Nanobody substitutions against a head-to-tail stopper

The target is the head-to-tail stopper from Acrocarpospora macrocephala.

Target sequence: MAGLPEIWLVHEVQVEPFAGAGAYGDTFGPAVTRAGFMEEKRRKIRDKNGAEVVSNSTFYTQLDHVADFPVGSRVAYAGRVSKVLTADRHDGAGLPLPSHLEVYLQ

Starting nanobody, numbered sequentially along the chain: QVQLVESGGGLVQAGDSLRLSCAASGRTSKVLAAGWFRQAPGKERERVASIWMSEGKEDYADSVKGRFTISRDNAKRTLYLQMNTLKPEDTAVYYCAALFSGLGVYWGQGTQVTVSS

Structure prediction before any mutation:
Amino acid sequence: MAGLPEIWLVHEVQVEPFAGAGAYGDTFGPAVTRAGFMEEKRRKIRDKNGAEVVSNSTFYTQLDHVADFPVGSRVAYAGRVSKVLTADRHDGAGLPLPSHLEVYLQ
Amino acid sequence: QVQLVESGGGLVQAGDSLRLSCAASGRTSKVLAAGWFRQAPGKERERVASIWMSEGKEDYADSVKGRFTISRDNAKRTLYLQMNTLKPEDTAVYYCAALFSGLGVYWGQGTQVTVSS
């Protein structure tokens, strides 16, 4: 089965993908709008370095959008801007598991 | 890992009722949204009914409104589809799906419903 059911993707975010650290702070690519499901729930997770951090929300979206959500990207939703702590890929190849992306936000 | 298993499909006559069940097993979590979908031969998969757990909001395809009812038994971790006044046009493979907090979406393998005139 392909990705997340579109009918469930009832939330939209604007995301500015992280493009690198520079002399004057972080740089970002152009904002894009992506549909998904936003879950407002605090979680303890591990970041890319293995450090325990707390996420305040999780955005579930289609795996095709993975390039928009590198760690450090800025995600605007409901009048707030949050940073991507990690984006976990779920590839369903080989079993009846659909592919999707889980984006953990500060 | 999570598995969803549909049951309750079969061959029935037009006007009959069926109740489909979708049982979740394995390492589950809180369900955020769930629903029933169907695919008839030669057609694309279409949504039939959805439920969002936080508000209890339900959504139905126009073709099934007033005839089908989605429901859930949280204690049994089971999603239901009550299908009344079945028509030959309801013939399809019916799939359940659910979005699990922190785990993502999972689909069942499907159960065949065949409605003869």

All structures here are computed, and each substitution's effect is inferred from the predicted interface rather than measured.

1. We begin with E55S and L103F, which together are expected to enhance affinity. Binder position 55, in CDR2, has no stable contact as glutamate or serine. In CDR3, Leu103 grazes the target's His90, His100 and Glu102, and phenylalanine brushes only the latter two. These contacts don't explain the gain, but both substitutions enter the working design.

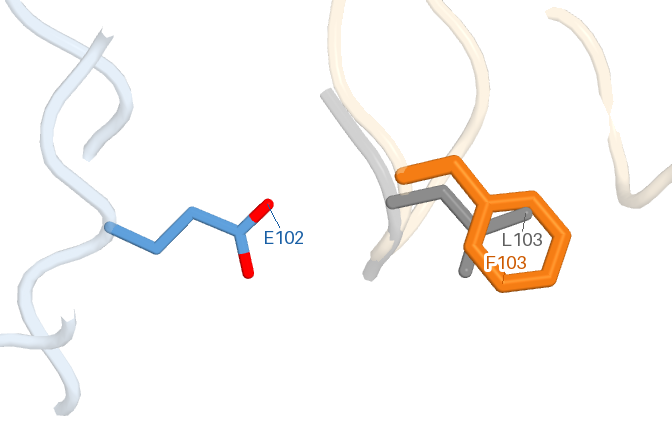
L103F beside target Glu102, with the old side chain gray, the new one orange and the target residue blue. Each close-up shows one of several predicted models, with close polar atoms joined by dashes; the text counts only contacts that most of the models share.

2. Pairing L99R with S101P in CDR3 is expected to reduce affinity sharply. Binder Leu99 rests against target Trp8 and Phe37, while Ser101 hydrogen-bonds to target Glu39 and Arg43. The candidate cannot be placed reliably, so we can only infer the trouble: arginine brings charge to an aromatic patch, and proline lacks serine's hydrogen-bonding groups. Neither is kept.

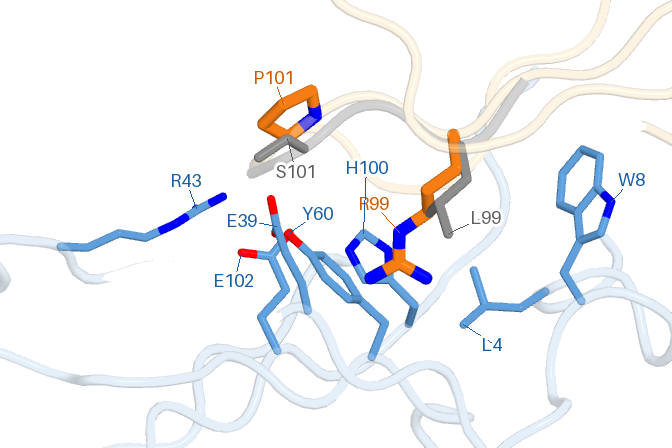
L99R and S101P overlaid on the earlier pose, near target Trp8, Glu39, Arg43 and Tyr60.

3. With S50R and Y106R, affinity is expected to be greatly reduced. Ser50 in CDR2 hydrogen-bonds to target Trp8, whereas Tyr106 in CDR3 has no lasting partner. No convincing arrangement emerges for the candidate, perhaps because arginine is too long for the space beside that tryptophan, though either substitution could be responsible. The working design stands.

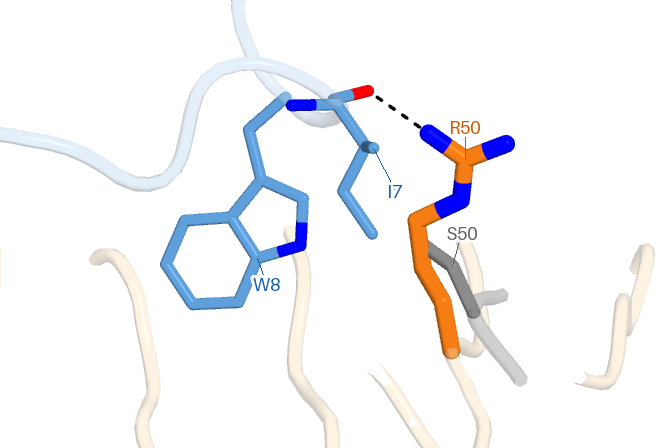
S50R with target Ile7 and Trp8.

4. Next come S101L and V105P, expected to reduce affinity by a wide margin. Leucine removes the binder hydroxyl facing target Glu39 and Arg43. Proline replaces CDR3's Val105, which nestles among target Leu4, Pro5, Trp8 and Pro98, and may distort the loop. The new contacts are uncertain, and we discard the pair.

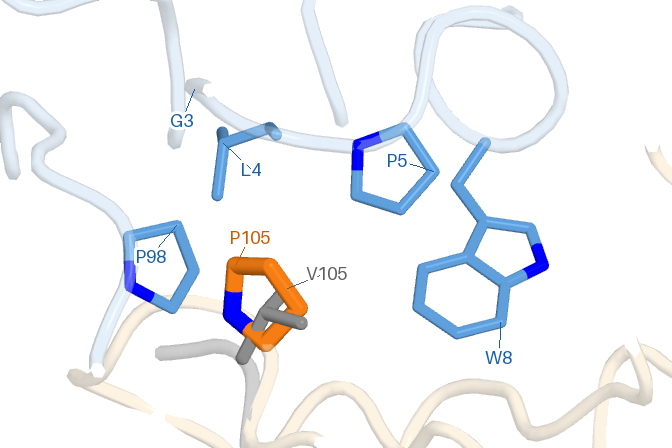
V105P superimposed on the earlier pose, with target Leu4, Pro5, Trp8 and Pro98.

5. The CDR3 substitutions L99I, S101N and F103L are expected to reduce affinity severely. Isoleucine changes the shape presented to target Trp8 and Phe37, asparagine lengthens the polar side chain facing target Glu39 and Arg43, and binder position 103 returns to leucine. Despite this conservative chemistry, the binding geometry becomes unclear, suggesting that exact shape matters. None carries forward.

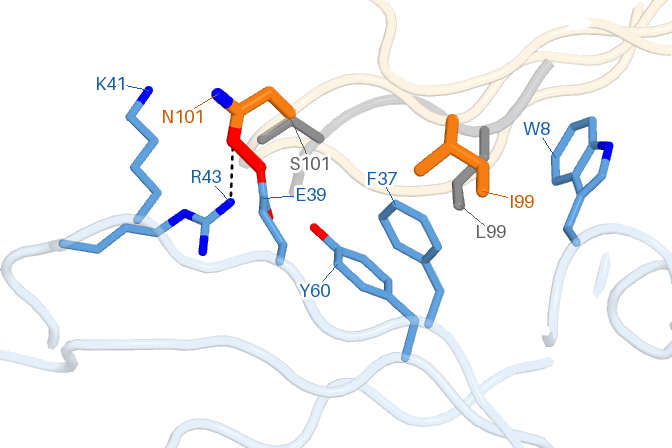
S101N and L99I among target Trp8, Phe37, Glu39 and Arg43.

6. Combining A97I, G102E and F103Y in CDR3 is also expected to reduce affinity greatly. Binder Ala97 lies against target Trp8, and the backbone of binder Gly102 hydrogen-bonds to target Tyr60. Larger residues might crowd either spot, while tyrosine adds a hydroxyl at the lightly engaged position 103. With no dependable placement, these remain guesses, and the candidate is dropped.

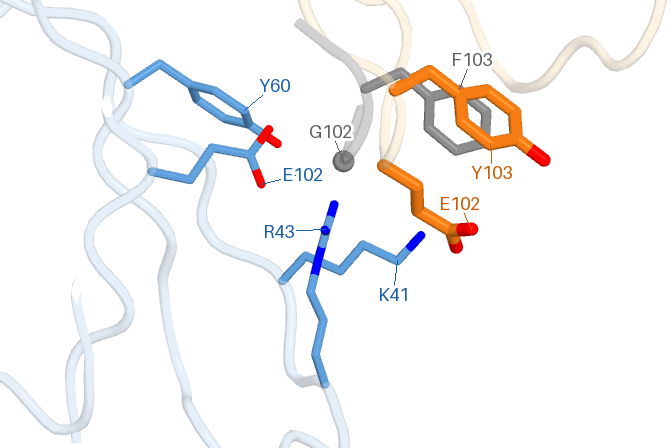
G102E and F103Y laid over the earlier pose, near target Lys41, Arg43, Tyr60 and Glu102.

7. A candidate carrying A34W and Y106H is expected to reduce affinity. Position 34 in CDR1 only skims target Trp8, as alanine or tryptophan, and binder position 106 makes no persistent contact before or after. The contacts leave this loss unexplained, and we keep the working design.

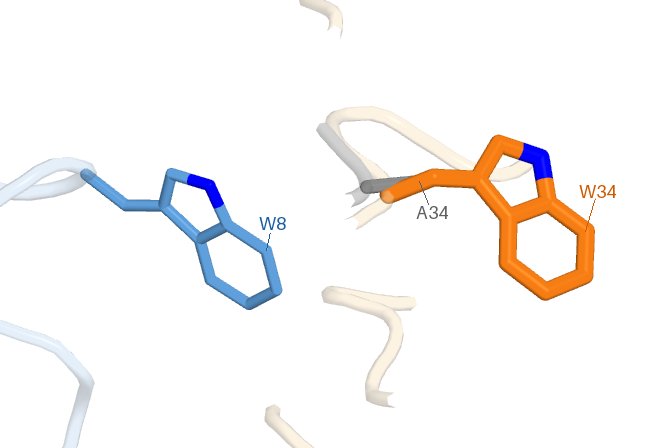
A34W next to target Trp8.

8. For L99P with G104Q, the expectation is much reduced affinity. Proline replaces the binder leucine that meets target Trp8 and Phe37, and glutamine replaces a glycine lying loosely by target His100 and Glu102. Both restrict the shapes CDR3 can adopt, which may be why the nanobody finds no clear position. Both are set aside.

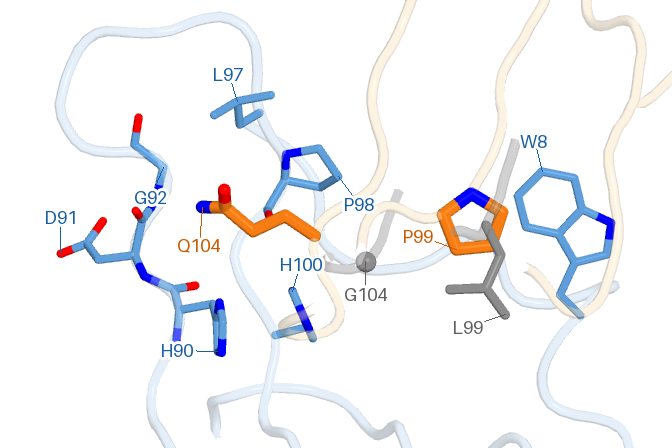
L99P and G104Q on the earlier pose, with target residues including Trp8, Pro98 and His100.

9. Together, D59G, G102L and V105S are expected to reduce affinity steeply. Asp59 in CDR2 has only a glancing contact with target Ile7. Leucine at binder position 102 could disturb the backbone bond to target Tyr60, and serine at 105 offers less nonpolar surface to target Leu4, Pro5, Trp8 and Pro98. The complex is too uncertain to check either idea, and nothing is retained.

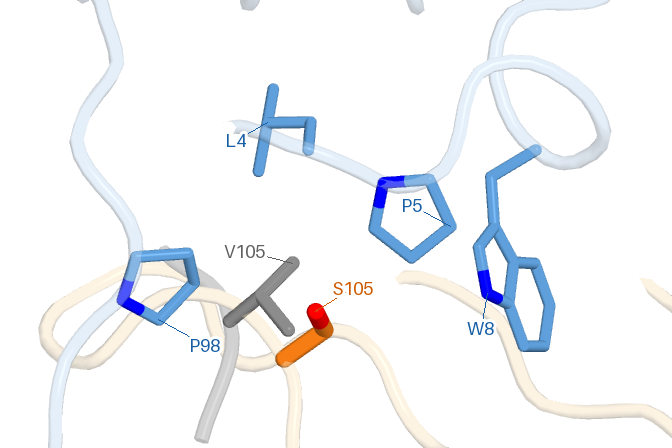
V105S amid target Leu4, Pro5, Trp8 and Pro98.

10. Now take V105F and Y106I, which are expected to reduce affinity strongly. Binder Phe105 meets the same target residues as valine, and position 106 stays disengaged. Contacts even appear elsewhere, including framework Arg45 with target Met1 and framework Trp107 with target Leu97. The contacts offer no clear explanation, although phenylalanine may be too bulky to sit comfortably. The working design is unchanged.

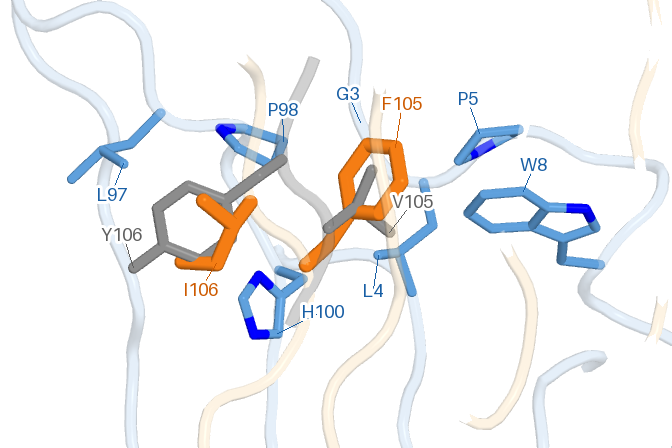
V105F and Y106I with target Leu4, Pro5, Trp8, Leu97 and Pro98.

11. Introducing K57R and L99F is expected to enhance affinity. Position 57 in CDR2 has no stable partner either way. Binder Phe99 keeps leucine's contacts with target Trp8 and Phe37 and also reaches Tyr60, plausibly because a broad ring suits this aromatic surface. Meanwhile, binder Trp52 trades target Ile7 for Phe37, and binder Leu32 loses target Tyr60. We cannot divide the credit, and both substitutions join the working design.

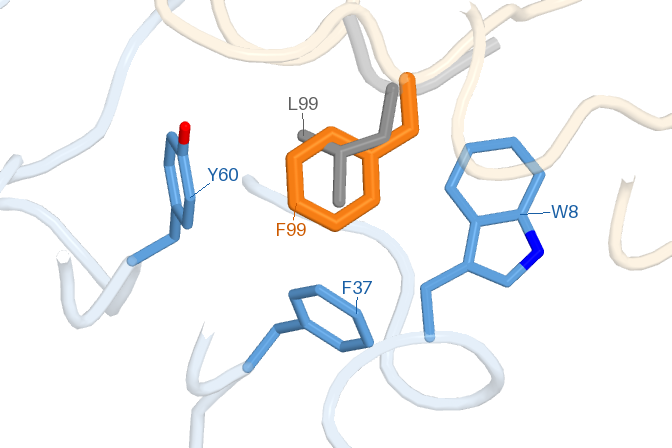
L99F against target Trp8, Phe37 and Tyr60.

12. From W52D and V105T, we expect heavily reduced affinity. Trp52 in CDR2 spans target Trp8, Val10 and Phe37; aspartate holds none of them, and binder Ser50 also loses its hydrogen bond to target Trp8. Binder Thr105 stays against target Pro5 and Trp8, exchanging Leu4 for Pro98. Losing the large ring seems the likelier cause, though it isn't tested alone. We leave this pair behind.

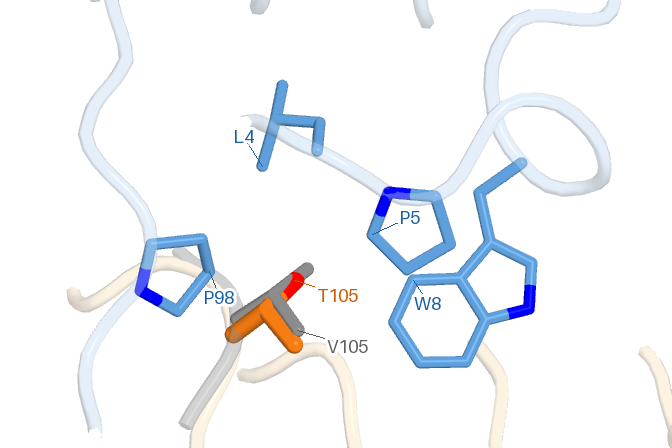
V105T near target Leu4, Pro5, Trp8 and Pro98.

13. L32K, joined by the reversal F99L, is expected to reduce affinity drastically. Leu32 in CDR1 leans on target Phe37 and Glu39. Lysine might complement the glutamate but suit the ring poorly, while leucine at binder position 99 may give up the reach to target Tyr60. No trustworthy structure settles the question, and the working design stays.

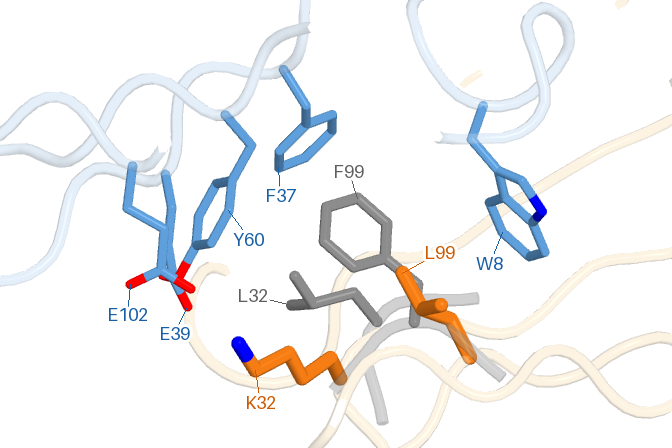
L32K and F99L with target Trp8, Phe37, Glu39 and Tyr60.

14. The candidate with S101F and V105L is expected to have greatly reduced affinity. A phenylalanine side chain cannot reproduce serine's hydrogen bonds to target Glu39 and Arg43, and leucine may fit less neatly than valine against target Leu4, Pro5 and Trp8. Its placement is unresolved, and it is not adopted.

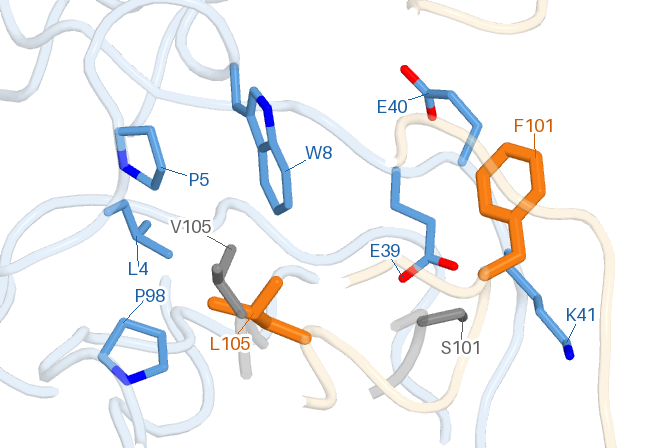
V105L and S101F alongside target Leu4, Pro5, Trp8, Glu39 and Lys41.

15. Making A34L, S101R and V105T together is expected to enhance affinity. Binder Leu34, like alanine, only brushes target Trp8. Binder Arg101 replaces serine's hydrogen bonds with a salt bridge to target Glu39, although it approaches the target's positive Lys41 and Arg43. Binder Thr105 gives up target Leu4 and Pro5 but stays against Trp8 and now hydrogen-bonds to it. The nanobody also shifts: its Trp52 gains packing and a hydrogen bond with target His11, and its Arg47 moves from target Ile7 to Val10. Binder Leu32 loses target Glu39, and binder Phe37 loses target Pro5. The new polar bonds may outweigh these losses, but no substitution is isolated. All three enter the working design.

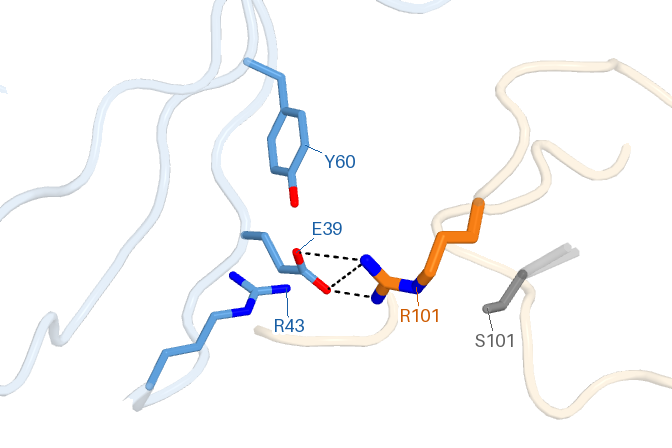
S101R with target Glu39, Arg43 and Tyr60, the old binder superimposed on the new pose.

16. S54N with the reversal T105V is expected to reduce affinity sharply. Ser54 in CDR2 sits against target Glu39 and Glu40 and hydrogen-bonds to the latter's backbone, a fit that asparagine may upset. Valine resembles threonine in shape but lacks the hydroxyl for bonding to target Trp8. Either change could explain why the candidate has no well-defined position, and neither is kept.

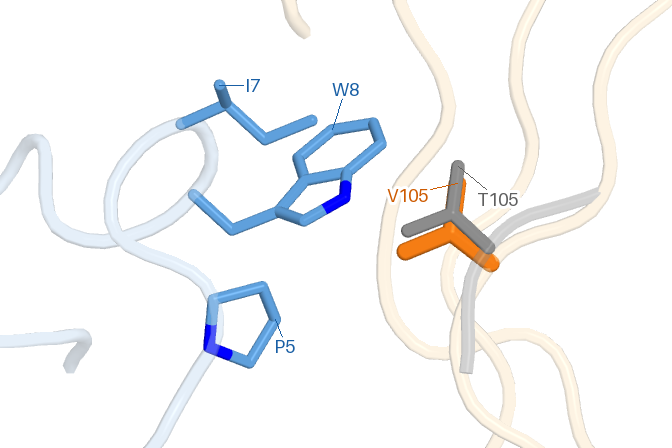
T105V overlaid on the earlier pose, with target Pro5, Ile7 and Trp8.

The best design is therefore candidate 15. Its substitutions, A34L, E55S, K57R, L99F, S101R, L103F and V105T, are together expected to enhance affinity greatly over the start, and its interface is predicted with confidence.

Final sequence: QVQLVESGGGLVQAGDSLRLSCAASGRTSKVLALGWFRQAPGKERERVASIWMSSGREDYADSVKGRFTISRDNAKRTLYLQMNTLKPEDTAVYYCAAFFRGFGTYWGQGTQVTVSS

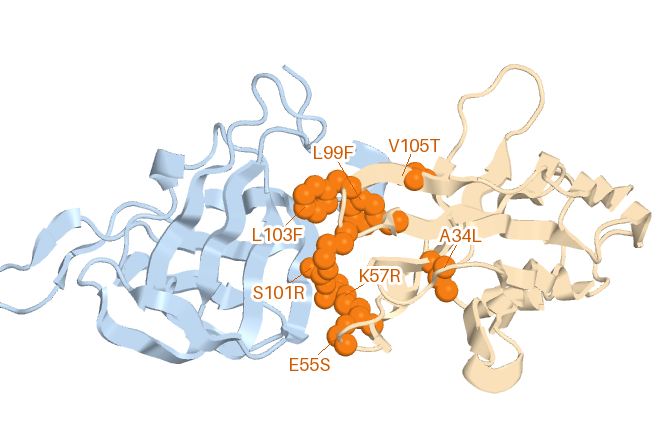
The whole final complex, with the target pale blue, the binder pale orange and side chains that differ from the start as orange spheres.

So what does this target want? The predictions favor a close, largely nonpolar fit around its Trp8, supplied by the binder's small Ala33 and Ala97, aromatic Phe37, Trp52 and Phe99, and compact Thr105. The target's Phe37 is covered by binder Leu32, Trp52, Phe99 and Phe103. That last ring, only lightly engaged when introduced, ends up also meeting target Leu4, Tyr60, Pro98 and His100.

Around this core, the predictions favor polar partners: binder Arg101 for target Glu39, binder Ser54 for the backbone of target Glu40, binder Trp52 and Asp59 for target His11, and binder Arg57 for target Tyr77. Context matters, since V105T appears in both a predicted gain and a large predicted loss.

Because substitutions always come in groups, the warnings are tentative. On the binder, the predictions disfavor charge at 32, 52 or 99, larger residues at 50, 54 or 97, nonpolar residues at 101, and anything bulkier than valine or threonine at 105. They also favor keeping Gly102 and Gly104, and leaving proline out of CDR3.